# Shaping a minibinder against Coenzyme PQQ synthesis D

The target is Coenzyme PQQ synthesis D from Actinomycetes: MAYDGTLHLVDSVHLQPEDDGGALVVDDRTLSVAHVNKAAHVVLNALREPRTREELAAILADAAHCASAEAVAPVDRLVVRLTDYGWVEPDPA

The starting binder has 85 residues: NAEEEEPAKVEDGVQRPINLFKVVEQVLAEEGVPLSEKQIALLLKMIKKGALENAASLRKAGLTKRVMKRFIRKELRKFKRKYLN

Backbone model:
């Protein structure tokens, strides 16, 4: 079931931009590191402020030069994965 | 399970995270360097900061367990010089 409220980046997560548009992710809470590509970095960076999935799709579509409808499925998949890793959380309704 | 020997899996442009504590434990065992819990915490703090500062070179090399071990060995040498002489 899709949550239509806002999401945010967890405060233990640090992003270091990389030349390819991606980022190195360092999470102080889980003591972990990972690389993310440009699309994931755009979404994570946008979540420094509360955003809905609809807003994320628009932001990602603008960065990728495609229609917002085309970004809906990628955003849904990213949000699931980023939430699974504990990097993104829903805001209280 | 032998999860730490393979390159991290990437799905939807997101790499499965590498656990720094597990890799540090492996490096300390391989190098024969006994550190206290407090020293390990300091080393991990140094490693996290170093990874952020060197993100470009880690990206160029590929963020794998092998590359992280090499990076952590380099940080361990700095740690030993700074704190253990």
């Amino acid at each position: 079931m899709a949550y239509d409220g806002t999401l945010h980046l967890v405060d233990s997560v640090h992003l270091q931009p990389e030349d390819d548009g991606g980022a190195l992710v360092v999470d102080d809470r889980t003591l972990s590191v990972a690389h993310v590509n440009k699309a994931a970095h755009v979404v994570l960076n946008a979540l420094r402020e509360p955003r809905t999935r609809e807003e994320l799709a628009a932001i990602l579509a603008d960065a990728a030069h495609c229609a917002s409808a085309e970004a809906v499925a990628p955003v849904d998949r990213l949000v699931v994965r980023l939430t699974d890793y504990g990097w993104v959380e829903p805001d209280p309704a | 399970n032998a999860e730490e020997e393979e390159p991290a899996k990437v799905e939807d442009g997101v790499q499965r995270p590498i656990n720094l504590f597990k890799v540090v434990e492996q490096v300390l065992a391989e190098e024969g360097v006994p550190l206290s819990e407090k020293q390990i915490a300091l080393l991990l703090k140094m490693i996290k900061k170093g990874a952020l500062e060197n993100a470009a070179s880690l990206r160029k090399a590929g963020l794998t367990k092998r590359v992280m071990k090499r990076f952590i060995r380099k940080e361990l040498r700095k740690f030993k010089r700074k704190y253990l002489n």

The site combines target strands with neighbouring helices. A binder loop pairs with the backbone of target V33 and H35 and sets its own V14 among target V36, R81, L82, Y85 and W87. Binder helix 1 meets target R77 and R81, while helix 3 crosses the strands, where acidic residues border a hydrophobic surface.

All effects on binding, like the structures behind them, are computed and have not been measured. Each candidate adds binder mutations to the incumbent, the best design so far, and is compared with it.

## The N-terminal segment and strand-pairing loop

What does E5A+N19D do? Prediction: the candidate is expected to bind more tightly, and becomes the incumbent. Binder E5 has no lasting contact, whereas alanine rests against target A64, and binder P7 gains target L60 and A64. Position 19 stays peripheral, and binder D12 loses its salt bridges. The added nonpolar contact may help, but neither mutation is tested alone.

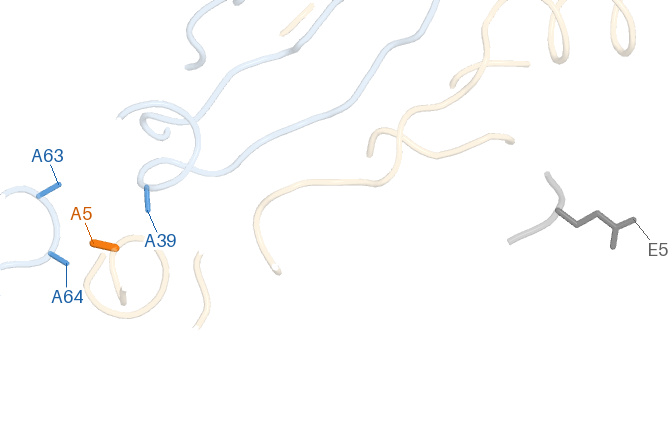
E5A near target A39, A63 and A64, with the old binder overlaid on the new pose (old side chain gray, new orange, target blue). Here and below, any dashes link polar atoms that lie close in one sampled model; only those that persist from model to model count as bonds in the text.

How does L20S+L52P fare? Prediction: it should bind much more weakly, and is dropped. Serine keeps the backbone hydrogen bond to target L31 but loses leucine's packing on V33. Proline gives up target V26 and, lacking an amide hydrogen, may also distort helix 3.

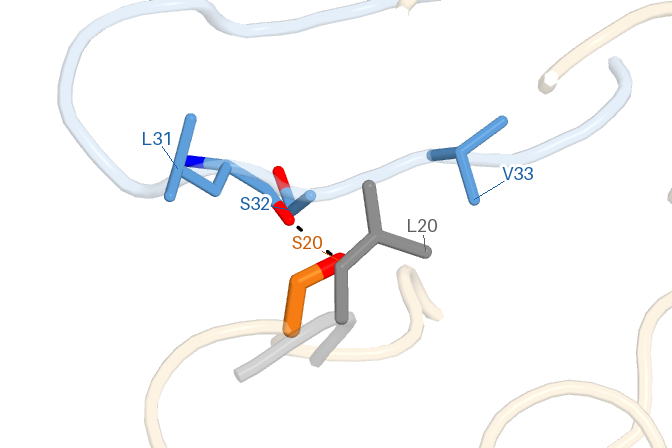
L20S beside target L31, S32 and V33.

What about P7M+V14L? Prediction: much weaker binding is expected, so the incumbent stays. Methionine keeps most of proline's partners but loses target A64. Leucine at 14 reaches target L78 and loses W87, suggesting that this hydrophobic pocket is sensitive to shape.

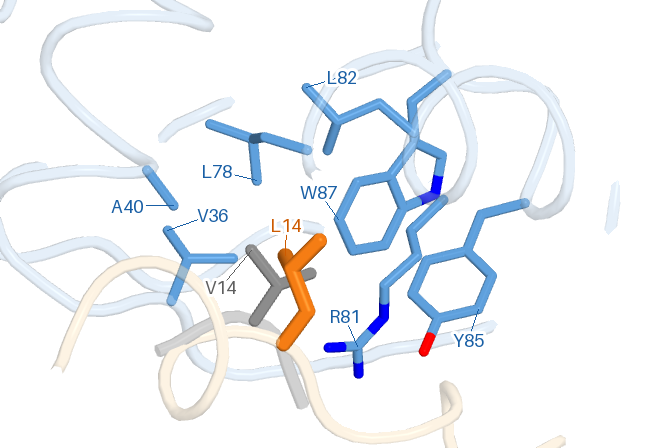
V14L among target V36, L78, R81, L82, Y85 and W87.

Does A5E+R59K change anything? Prediction: modelled binding is about the same, and the incumbent stands. Lysine preserves arginine's salt bridge to target D20. Restoring glutamate at 5 loses the target A64 contact, while binder D12 regains salt bridges to target R77 and R81, so the two arrangements may be comparable.

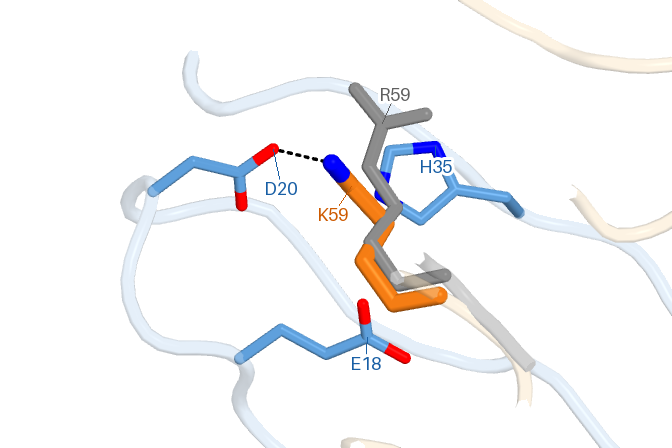
R59K beside target E18, D20 and H35.

## Helix 3 and its neighbours on the strands

What follows from E11W+A55F? Prediction: the pair is expected to weaken binding greatly and is discarded. Tryptophan abandons glutamate's salt bridge to target R77 for the patch around L60 and P74. Phenylalanine at 55 keeps target L24 but trades Q16 for E18 and H35. The new contacts apparently cannot replace the old fit.

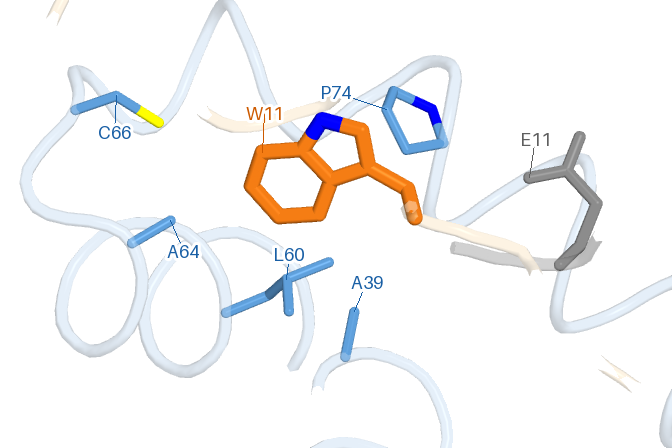
E11W near target L60, A64, C66 and P74, with the old binder overlaid on the new pose.

How does Q15Y+A51V compare? Prediction: it is modelled to bind much more weakly and is set aside. Tyrosine retains backbone pairing with target H35, but loses glutamine's additional hydrogen bond there and its packing on A34. Valine at 51, like alanine, only grazes the target.

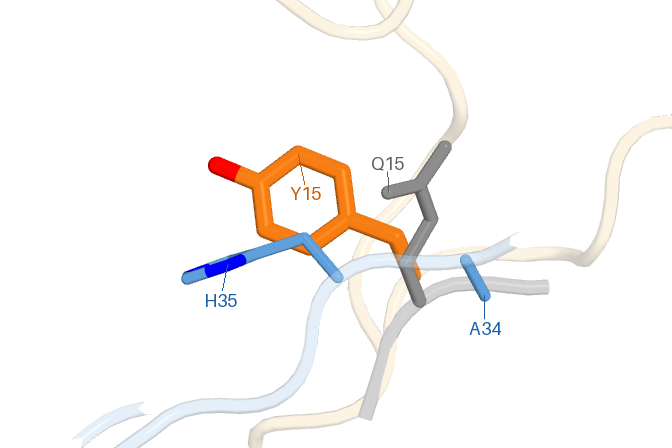
Q15Y beside target A34 and H35.

And A55M+R59Q? Prediction: binding should weaken sharply, leaving the incumbent in place. Glutamine hydrogen-bonds to target E18 but gives up arginine's D20 salt bridge and H35 contact. Methionine adds target P17 to alanine's partners. Lost charge pairing, added bulk or both could be responsible.

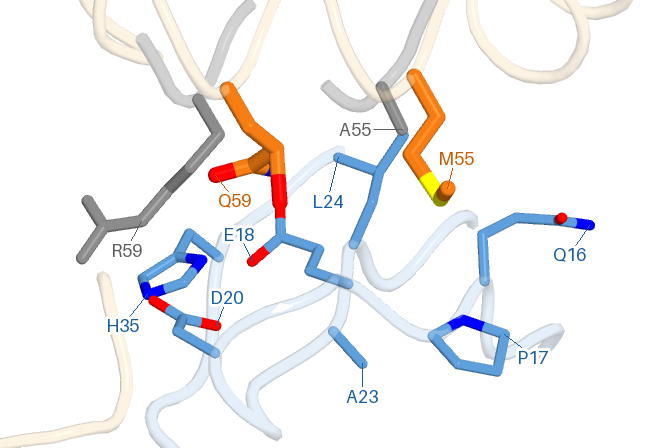
R59Q and A55M near target Q16, P17, E18, D20, L24 and H35.

## The hydrophobic surface around target V33

What happens with F21Y+L63F? Prediction: much weaker computed binding rules it out. Tyrosine at 21 makes fuller contact with target L31. Binder L63 spans target L24, V33, A34 and H35, whereas phenylalanine keeps only L24 and H35, and binder M68 also loses target V33. A flat ring may suit this surface less well than branched leucine.

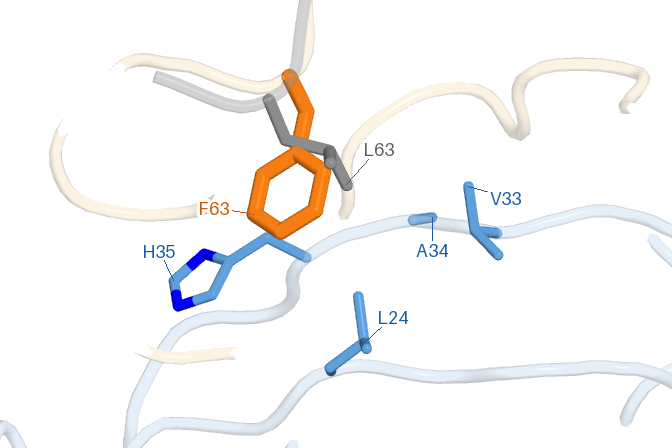
L63F with target L24, V33, A34 and H35.

Where does A55S+L63E land? Prediction: it should bind far more weakly, and is dropped. Serine keeps alanine's contacts with target Q16 and L24, but glutamate at 63 holds none of leucine's. The cost of burying a charge against hydrophobic residues is a plausible cause.

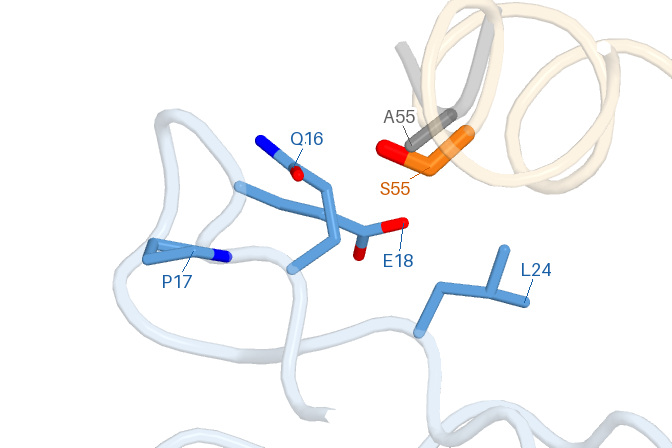
A55S near target Q16, P17, E18 and L24.

What is the effect of I18M+D19L? Prediction: it is expected to weaken binding and is not kept. Position 18 still pairs with the target V33 backbone, and position 19 still only brushes the surface. These contacts do not explain the decline, although elsewhere binder M68 loses target V33.

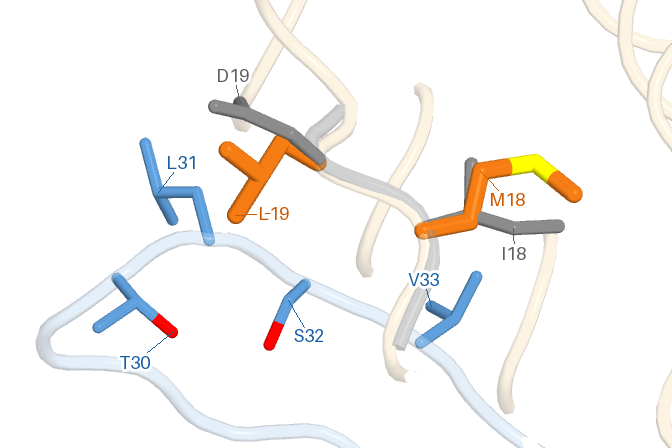
I18M and D19L along target T30, L31, S32 and V33.

How about L20W+M68F? Prediction: the candidate is modelled to bind much more weakly, so the incumbent remains. Tryptophan keeps leucine's contacts with target L31 and V33, while phenylalanine loses methionine's hold on V33. The rings might also disturb packing between the binder's own helices.

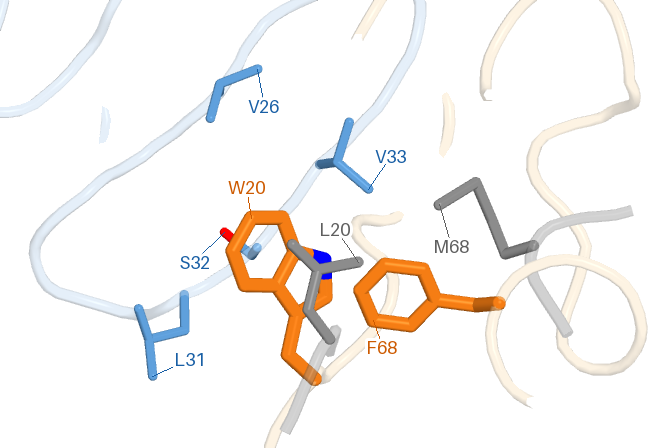
L20W and M68F near target V26, L31, S32 and V33.

## The rim at target D28

What does E4Q+K48M bring? Prediction: it is expected to strengthen binding, and becomes the incumbent. Glutamine removes a negative charge near target D20, though the backbone hydrogen bond to target N37 goes too. Methionine gives up lysine's salt bridge to target D28 but lies against V26, D28 and now L31. Less repulsion and more hydrophobic contact could both contribute.

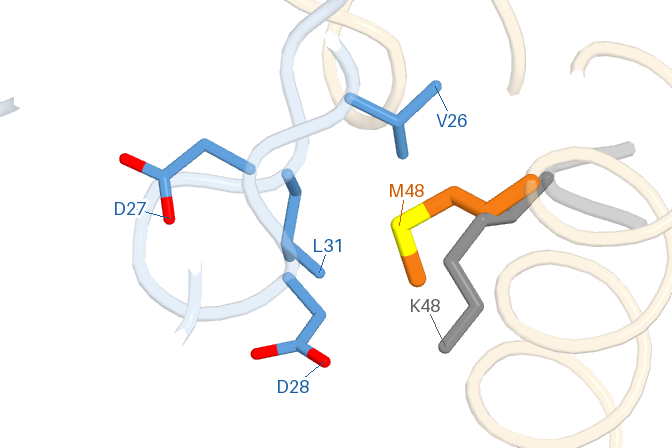
K48M beside target V26, D27, D28 and L31.

What comes of K9L+M48E? Prediction: binding should weaken, so neither mutation is kept. Leucine at 9 reaches target P74, where lysine has no stable partner. Glutamate at 48 loses target L31 and puts a negative charge near D28, which probably repels it.

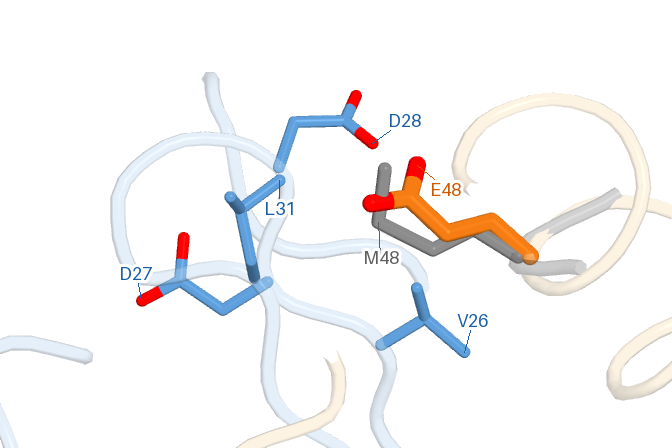
M48E beside target V26, D27, D28 and L31.

## In and around helix 1

Does V10M+F21Y make a difference? Prediction: computed binding is essentially unchanged, and the incumbent stays. Position 10 leaves target A39, L60, P74 and L78 for H35, while helix 1 rearranges its salt bridges. Tyrosine again settles against target L31. Its tolerance here hints that L63F drives the earlier F21Y+L63F result.

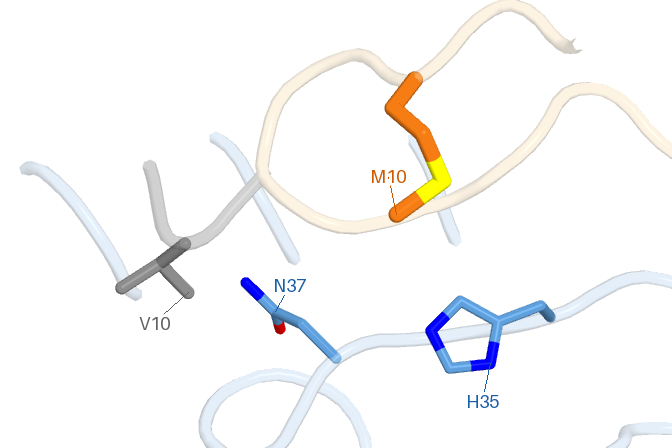
V10M near target H35 and N37, with the old binder overlaid on the new pose.

How does K9P+A51K perform? Prediction: it is expected to bind much more weakly and is discarded. Position 9 has no lasting contact either way, and lysine at 51 loses alanine's faint touch on target L24. Binder E11 loses its salt bridge to target R77, possibly because proline unsettles helix 1.

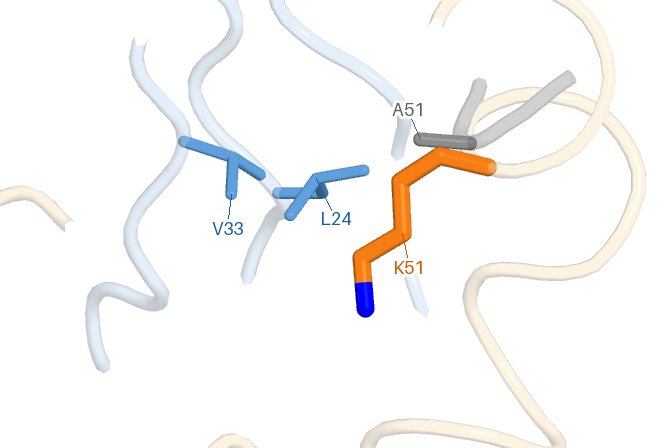
A51K near target L24 and V33.

And G13T+A51H? Prediction: the pair should weaken binding greatly, and is dropped. No reliable bound arrangement emerges, so new contacts cannot be read. In the incumbent, binder G13 pairs with the target N37 backbone and binder A51 sits near target L24. Either spot may lack room for a larger residue.

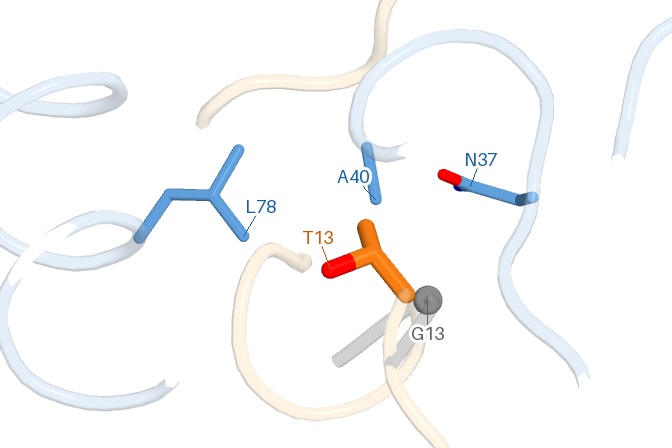
G13T with target N37, A40 and L78.

What does E6I+D19G do? Prediction: modelled binding stays about level, and the incumbent is retained. Unlike the unengaged glutamate, isoleucine covers target L60, A64, C66, A71 and P74. Position 19 remains marginal, and binder V14 loses target V36. More contact on this outer patch evidently need not bring a net gain.

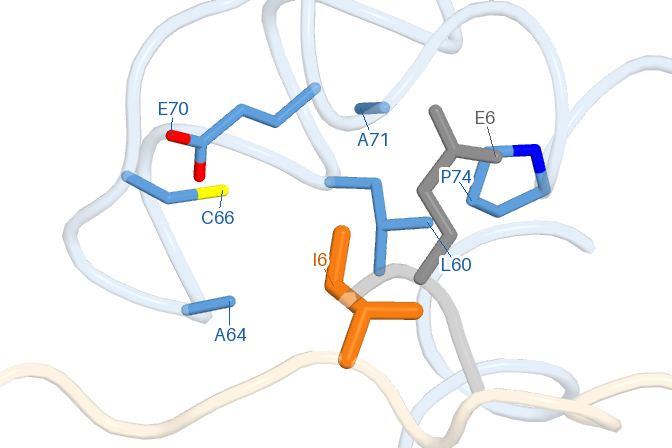
E6I near target L60, A64, C66, A71 and P74, with the old binder overlaid on the new pose.

## The whole interface

The best design carries E4Q+E5A+N19D+K48M and is predicted to bind much more tightly than the start, with a confidently modelled interface.

Its sequence is: NAEQAEPAKVEDGVQRPIDLFKVVEQVLAEEGVPLSEKQIALLLKMIMKGALENAASLRKAGLTKRVMKRFIRKELRKFKRKYLN

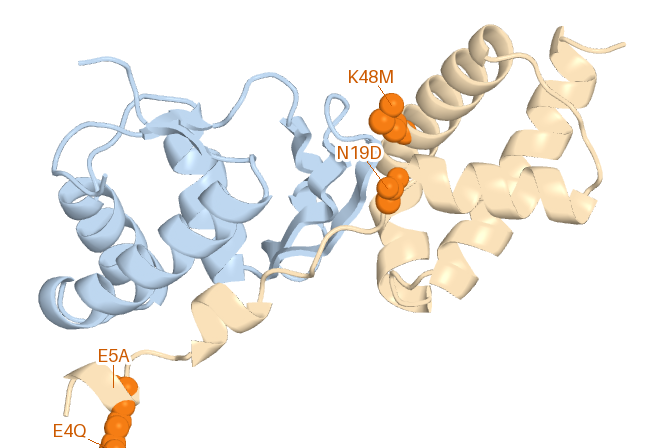
The final complex, with the target pale blue, the binder pale orange and the mutated side chains as orange spheres.

Because mutations come in pairs, individual preferences are inferences. The predictions favor a binder whose G13, Q15, I18 and L20 pair with the backbone of target N37, H35, V33 and L31. Compact binder V14 fills the pocket by target Y85 and W87, and acidic binder E11 meets target R77.

Across the strands, they favor leucines at binder positions 20, 52 and 63, methionines at 48 and 68, and alanines at 51 and 55. Position 59 is best kept positive, as arginine or lysine, to meet target D20. They disfavor prolines within the helices, bulky replacements at the small or aliphatic contact positions, and acidic side chains near target D20, D28 or the hydrophobic surface around V33.